Editing a minibinder against a Thalassomonas type III secretion chaperone

Target, a type III secretion system chaperone from Thalassomonas (possibly one domain of it): MNNTTDILNQWLQEISSASDTPLSLDQSHRCFIGTNNNVDLMVCGDPLSENFSVFLHICDMKDITDIEVFQALLALNLKPAYTCGGALAYDEGKQSLILTFSHEYQGLTAREFGNMLENLSQAVAPLQEYVKTLFDDASTSIQEQTAPNPLQMLRI

Starting design, a 90-residue minibinder: SLNFYFSPLAQALYEADQLEGPADPATIESTRRALDAMAEKQARSPEERAELDRIIELIIRVMEIGGPDAEPLLREARARYRALLARRAQ

The predicted pose of the binder on its target:
């Protein structure tokens, strides 16, 4: 129906042509992928948009209630090196931290699309580790001010 | 290089997590059929097939229960799925 979803399907087929799992969009224009980096990602097309989106699960936040943690996560969005050009978002329904990424179809090849997925996938583990230090610092900082939190060390 | 594993399983886990109550029986049967076909096509050993079958049964039970009461089963299914991905990365 829409040229953009056809393009995305073609890219997904091409990057998965050598794998056990052929990739395609479902009826809701989503494709779910487990990767060799032990990363879950979802690729989404939008027939009303010139952009596709990628969503990567970073961590569970079900037990996180400290507002300073959310403030620190928002501040991290000012540092593209940590977010790989994407943005951190909170999925309230799942109480999860998600890395979001959006990019135009125009001018891309399937190879470049695959490289983008690889780059995003590789960014997840370092980001998970950094975010865990924020959670640990918040849980220990209620009664203590002993060590600088990781955000104070990430000066720009 | 990026390798892709078990996309139908990842989708089923995502959709099962969205349920607020039991899925209808036709959806459950359709999901089992799709996941069984995936396991038959993609398993590389009898041991891996057995693990895929265990994950599939957990997902089906999550779909039969639905909502918060299924959370422990969903958590176990995810843990096994991630362990399976980690083994494939070897």
């Amino acid at each position: 129906m829409n040229n953009t979803t056809d393009i995305l399907n073609q890219w997904l087929q091409e990057i998965s042509s050598a794998s056990d799992t052929p990739l395609s969009l479902d009826q809701s224009h989503r494709c779910f992928i487990g990767t060799n980096n032990n990363v879950d990602l979802m690729v989404c097309g939008d027939p009303l948009s010139e952009n596709f989106s990628v969503f990567l699960h970073i961590c569970d936040m079900k037990d996180i209630t400290d507002i300073e943690v959310f403030q620190a996560l928002l501040a991290l969005n000012l540092k593209p090196a940590y977010t790989c050009g994407g943005a951190l978002a909170y999925d309230e329904g799942k109480q999860s931290l998600i890395l979001t990424f959006s990019h135009e179809y125009q001018g891309l090849t399937a190879r470049e699309f695959g490289n983008m997925l690889e780059n995003l996938s590789q960014a997840v583990a370092p980001l998970q580790e950094y975010v865990k230090t924020l959670f640990d610092d918040a849980s220990t900082s209620i009664q203590e001010q002993t060590a600088p939190n990781p955000l104070q060390m990430l000066r720009i | 290089s990026l390798n892709f594993y078990f996309s139908p399983l990842a989708q089923a886990l995502y959709e099962a997590d969205q349920l607020e109550g039991p899925a209808d029986p036709a959806t459950i049967e359709s999901t089992r059929r799709a996941l069984d076909a995936m396991a038959e096509k993609q398993a590389r050993s009898p041991e891996e097939r057995a693990e895929l079958d265990r994950i599939i049964e957990l997902i089906i039970r999550v779909m039969e229960i639905g909502g918060p009461d299924a959370e422990p089963l969903l958590r176990e299914a995810r843990a096994r799925y991630r362990a399976l991905l980690a083994r494939r990365a070897q």

The site centred on a target strand, F32 to T35, and the loop that followed it at N36. Nearby lay the target's nonpolar I15, L23 and L117 and its charged D26, D40, K94 and E118. The starting binder set a short strand against this site and leaned on it mainly with its first and fourth helices. All structures and binding effects here were computed, and only experiments could confirm them. Edits always name binder positions.

Trial 1 applied Q11L+A86Q to the starting design. Q11 had hydrogen-bonded to target D26 and rested on F32, while A86 had grazed target N38. Predicted binding was reduced. No reliable pose emerged, so the cause was unclear, although leucine could not have kept the hydrogen bond.

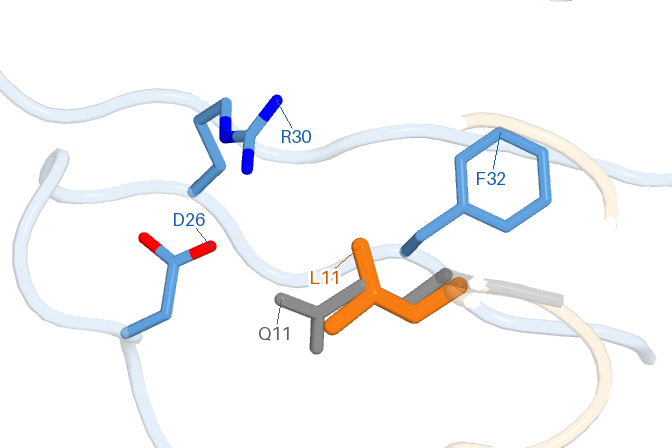
Q11L beside target D26, R30 and F32, with the old side chain gray, the new one orange and target residues blue. These views use one predicted model apiece and draw its polar contacts as dashes; the text goes by what most predictions agree on, which may be fewer bonds.

Trial 2 made Y5A+R78E. Y5 had paired its backbone with target G34 and packed against T35 and N36, and R78 had no stable contact. Predicted binding was greatly improved, and both edits were carried forward. A5 only brushed target T21, and E78 found no steady partner. The backbone pairing slid, with binder S1 now bonding to target N36 and binder N3 to G34. This register may have fitted better, but neither edit could be credited alone.

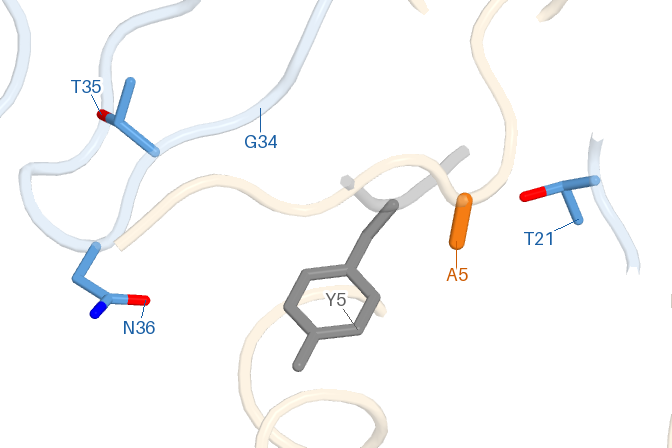
Y5A with target T21, G34, T35 and N36.

Trial 3 made N3P+F4Y. N3 had paired with target G34, and F4 had sat among target I15, S16, L23 and I33. The edits were predicted to destabilize the complex severely. P3 paired with target N36 instead, and Y4 left I15 and hydrogen-bonded to target S19 and T21. Proline lacks a backbone NH and tyrosine brings a hydroxyl to a largely nonpolar patch, so either could have upset the strand.

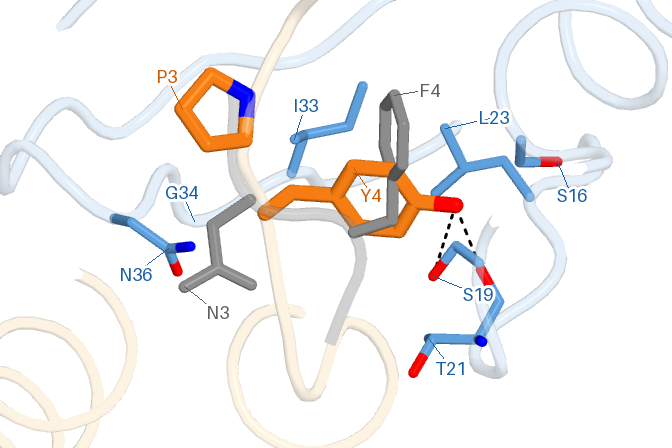
N3P+F4Y with target S16, S19, T21, L23, I33, G34 and N36.

Trial 4 combined S1N+Q11K+D17W. S1 had bonded through its backbone to target N36 and E118, Q11 had contacted target D26 and F32, and D17 had formed a salt bridge with target K94. The combination was predicted to diminish binding sharply. K11 gained a salt bridge with D26, but N1 hardly reached the target and W17 merely lay against K94. The new charge pair apparently could not offset the losses.

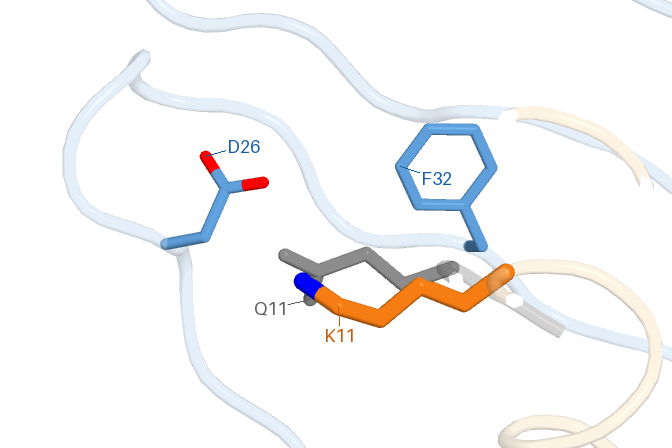
Q11K with target D26 and F32.

Trial 5 made S1H+F6V. S1 had held the backbone bonds to target N36 and E118, while F6 had no steady contact. Predicted binding was improved, and this became the best design so far. H1 hydrogen-bonded to E118, V6 packed against target L23, and the pose shifted so that binder N3 paired with N36 rather than G34. Valine favors strands and may have seated this one better, though its effect was not isolated.

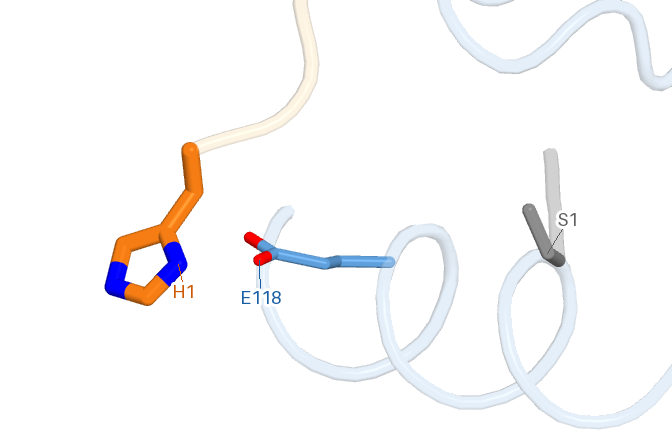
S1H with target E118, the old binder laid onto the new pose.

Trial 6 combined L2N+V6S+R88S. L2 had packed against target T35, N37 and E118, V6 against target L23, and R88 against target N38. These edits were predicted to be very damaging. All the replacements made only glancing contact, and binder N3 lost its bonds to target N36. Small polar side chains probably offered too little packing to hold the strand.

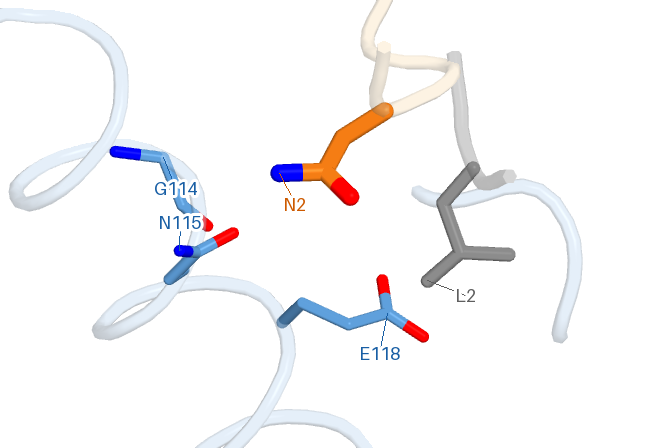
L2N with target G114, N115 and E118, the old binder laid onto the new pose.

Trial 7 made L2R+S7D+R75K. L2 had lain against target T35, N37 and E118, and R75 near the like-charged target K94. S7 had paired with the backbone of target F32, touched I33 and hydrogen-bonded to D40. Predicted binding was greatly reduced. The strand slipped, with D7 pairing to target G34, while R2 scarcely touched the target and K75 had no steady contact. Repulsion between aspartate and target D40 may have contributed.

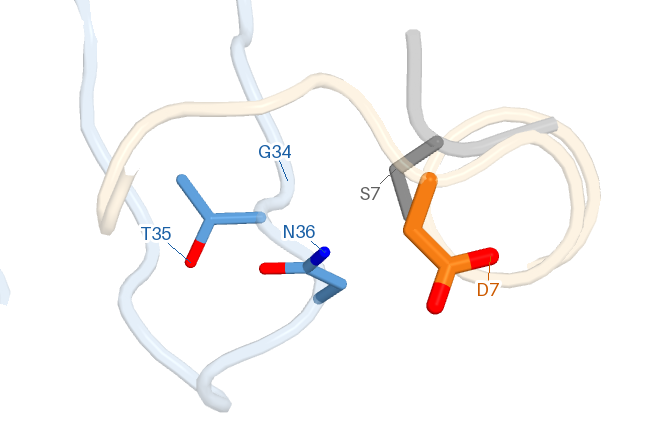
S7D with target G34, T35 and N36, the old binder laid onto the new pose.

Trial 8 made S7Q+A10I+E71A. S7 had bonded to target F32 and D40, A10 had rested on F32, and E71 had grazed target G93. The set was predicted to destabilize the complex strongly. The binder could not be placed with confidence. Larger side chains at 7 and 10 may have crowded a close approach to F32.

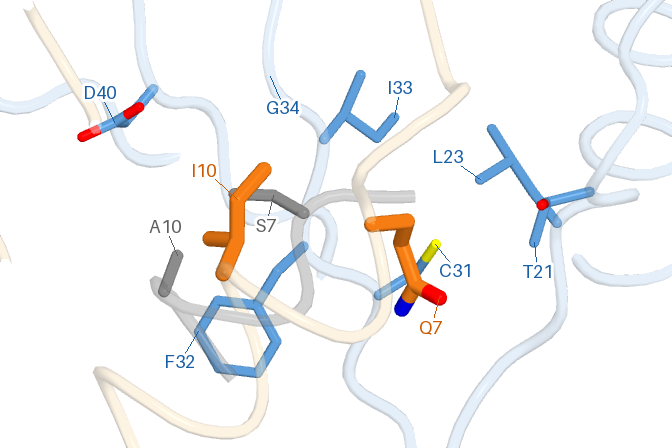
S7Q+A10I with target residues including F32, I33, G34 and D40.

Trial 9 combined L2F+F4Y+E71D. L2 had contacted target T35, N37 and E118, and E71 had skimmed target G93. In the current pose F4 had nestled among target I15, I33, T35, L117 and E118. Predicted binding was much reduced. F2 kept leucine's partners, D71 had none, and Y4 hydrogen-bonded to the backbone of target G114 and E118. The contacts explained little, but F4Y had also featured in trial 3, suggesting that a hydroxyl was costly here.

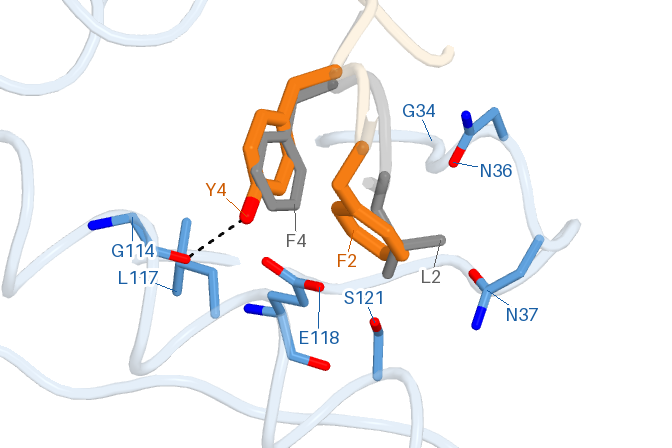
L2F+F4Y with target residues including N37, G114, L117 and E118.

Trial 10 made Q11F+R82Q. Q11 had rested on target F32, and R82 had formed a salt bridge with target D40 and packed against H57. The pair was predicted to diminish binding heavily. No dependable pose was found. A bulky ring beside F32 and the removal of R82's charge were both possible causes.

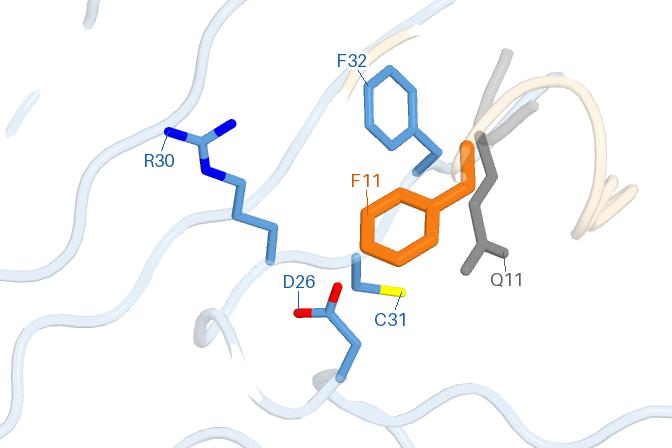
Q11F with target D26, R30, C31 and F32.

Trial 11 made L2E+L85F. L2 had packed against target T35, N37 and E118, while L85 had lightly touched target N38 and D40. The changes were predicted to be highly damaging. F85 settled on N38, but E2 kept only E118, and binder N3 lost its bonds to target N36. Placing glutamate against glutamate probably loosened this end of the strand.

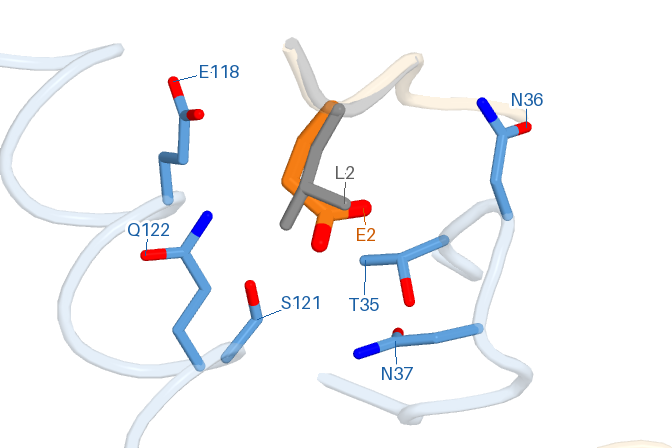
L2E with target T35, N36, N37, E118, S121 and Q122.

Trial 12 combined E15M+D17T+E78D. Binder E15 had sat near the like-charged target D26, and in this pose both D17 and E78 had salt bridges with target K94. Predicted binding was greatly reduced, and the pose was uncertain. Threonine removed a charge and aspartate shortened another's reach, so a weaker hold on K94 may have outweighed any relief near D26.

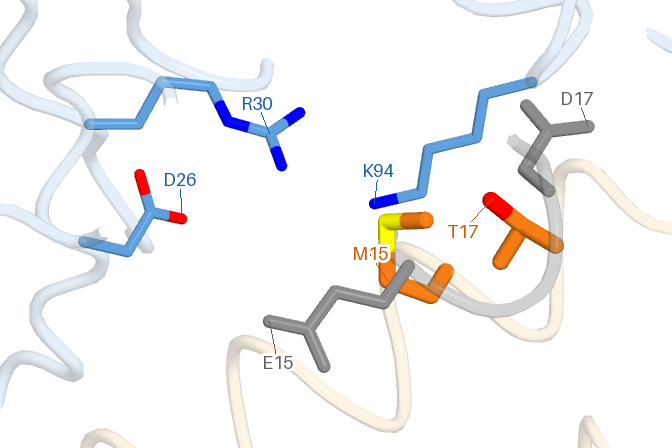
E15M+D17T with target D26, R30 and K94.

Trial 13 made A5L+E78D. A5 had paired with the backbone of target G34, and E78 had bridged to target K94. The edits were predicted to destabilize the complex severely. Again there was no trustworthy pose. E78D was shared with trial 12, which cast suspicion on the shorter acid without clearing leucine.

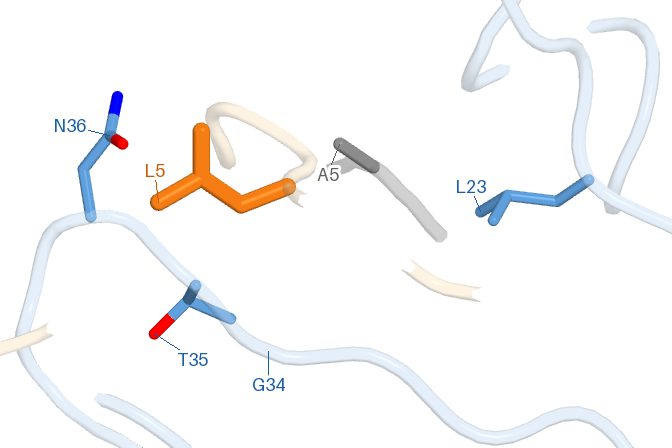
A5L with target L23, G34, T35 and N36.

Trial 14 combined L2V+A5Y+L9F. L2 had contacted target T35, N37 and E118, A5 had paired with target G34, and L9 had no steady contact. The combination was predicted to boost binding and became the best design so far. V2 packed against target T35, E118 and Q122, while F9 found no stable partner. Y5 kept the pairing, lay over G34 and T35, and hydrogen-bonded to the T35 backbone. Those additions may have helped, suggesting that the value of tyrosine, removed in trial 2, depended on its surroundings.

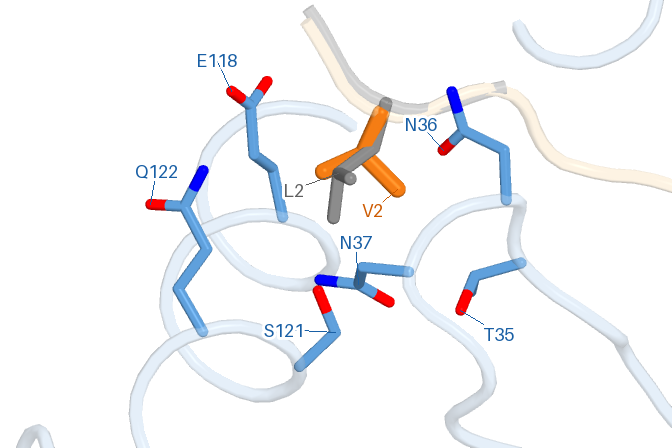
L2V with target T35, N36, N37, E118, S121 and Q122.

Trial 15 made N3K+K41R+R82Y. N3 had bonded through its backbone to target N36, K41 had a salt bridge with target D20, and R82 now packed against and hydrogen-bonded to target H57. Predicted binding was essentially unchanged, and the edits were not kept. K3 preserved the N36 contacts, probably because they relied mostly on the backbone. Y82 still packed against H57, and R41 lost the salt bridge at no evident net cost.

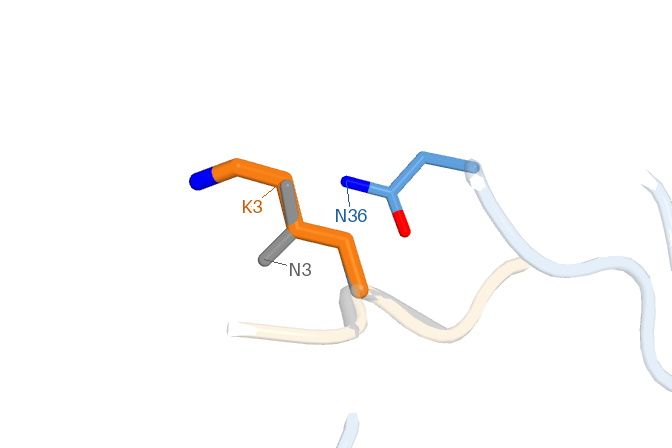
N3K with target N36.

Trial 16 made V2I+S7V. V2 had touched target T35, E118 and Q122, and S7 had bonded to target F32 and D40 and contacted I33. Predicted binding was sharply reduced. I2 packed much as leucine once had, whereas V7 lay against F32 and I33 without serine's backbone pairing or side-chain bond. That made position 7 the likelier cause.

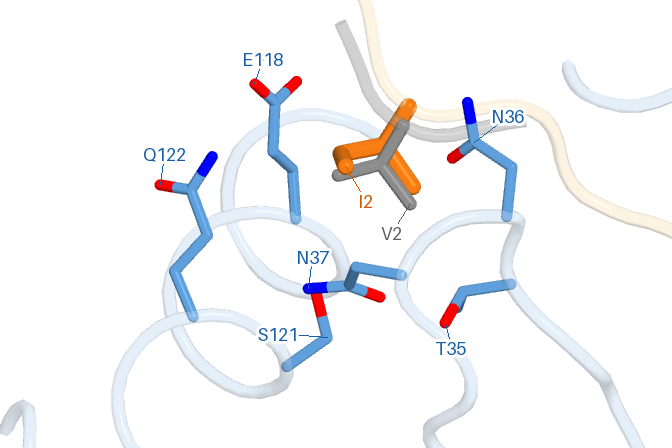
V2I with target T35, N36, N37, E118, S121 and Q122.

Trial 17 made V2K+R82K. V2 had packed against target T35, E118 and Q122, and R82 had engaged target H57. The pair was predicted to be very damaging. K82 still lay on H57, but K2 only grazed target A18 and N36, and binder H1 and N3 each lost a bond to N36. Nonpolar packing at position 2 seemed to matter more than a charge opposite to E118's.

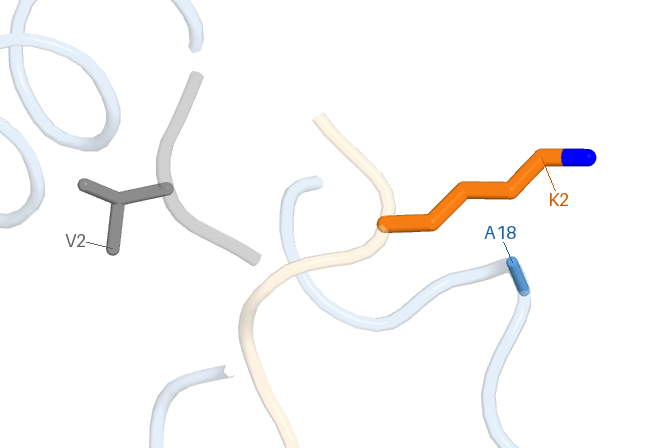
V2K with target A18, the old binder laid onto the new pose.

Trial 18 made H1S+R82Y. H1 had bonded through its backbone to target N36, and R82 had contacted target H57. The edits were predicted to be tolerated, with no clear gain, and were not kept. S1 retained the backbone bond and Y82 packed against H57, so neither original side chain appeared essential.

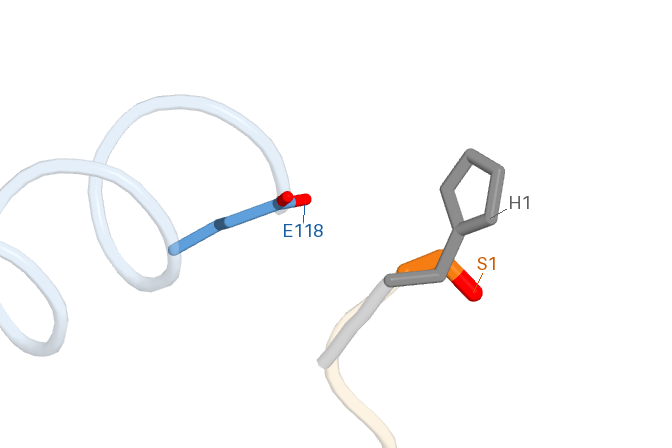
H1S with target E118.

The best design overall came from trial 14. It differed from the start by S1H+L2V+F6V+L9F+R78E, with Y5 restored. Its predicted binding was greatly improved over the start, and its interface was modelled with confidence.

Final design: HVNFYVSPFAQALYEADQLEGPADPATIESTRRALDAMAEKQARSPEERAELDRIIELIIRVMEIGGPDAEPLLREAEARYRALLARRAQ

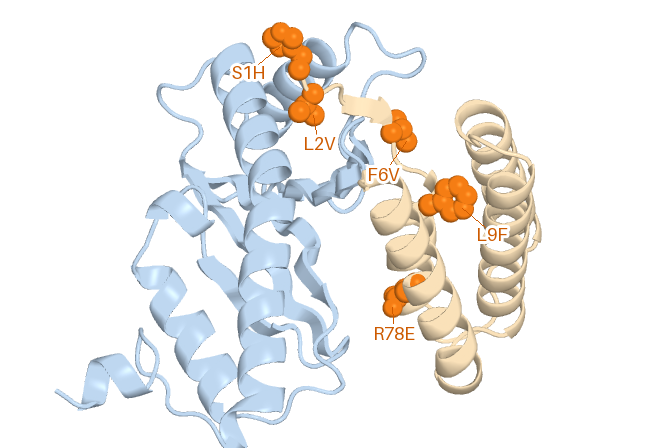
The final complex, with the target pale blue, the binder pale orange and side chains that differ from the start as orange spheres.

Because edits always came in groups, preferences at single positions remained inferences. The predictions favored a binder strand paired along the target's edge, with binder positions 3, 5 and 7 bonding to target N36, G34 and F32. They favored valine or leucine at 2 against target T35 and E118, phenylalanine at 4 among target I15, I33 and L117, and valine at 6 on target L23. Tyrosine or alanine served at 5, depending on context, and serine at 7 reached target D40. On the helices, they favored keeping A10, Q11 and Y14 around target F32, and D17 and E78 beside target K94. There was some freedom at binder positions 1, 3 and 82, which accepted serine, lysine and tyrosine respectively.

The predictions disfavored designs with polar or charged residues at 2, proline at 3, tyrosine at 4, replacements for S7 or Q11, loss of the acid at 17, or a shorter acid at 78. New hydrogen bonds and salt bridges did not rescue designs that gave up strand pairing or nonpolar packing.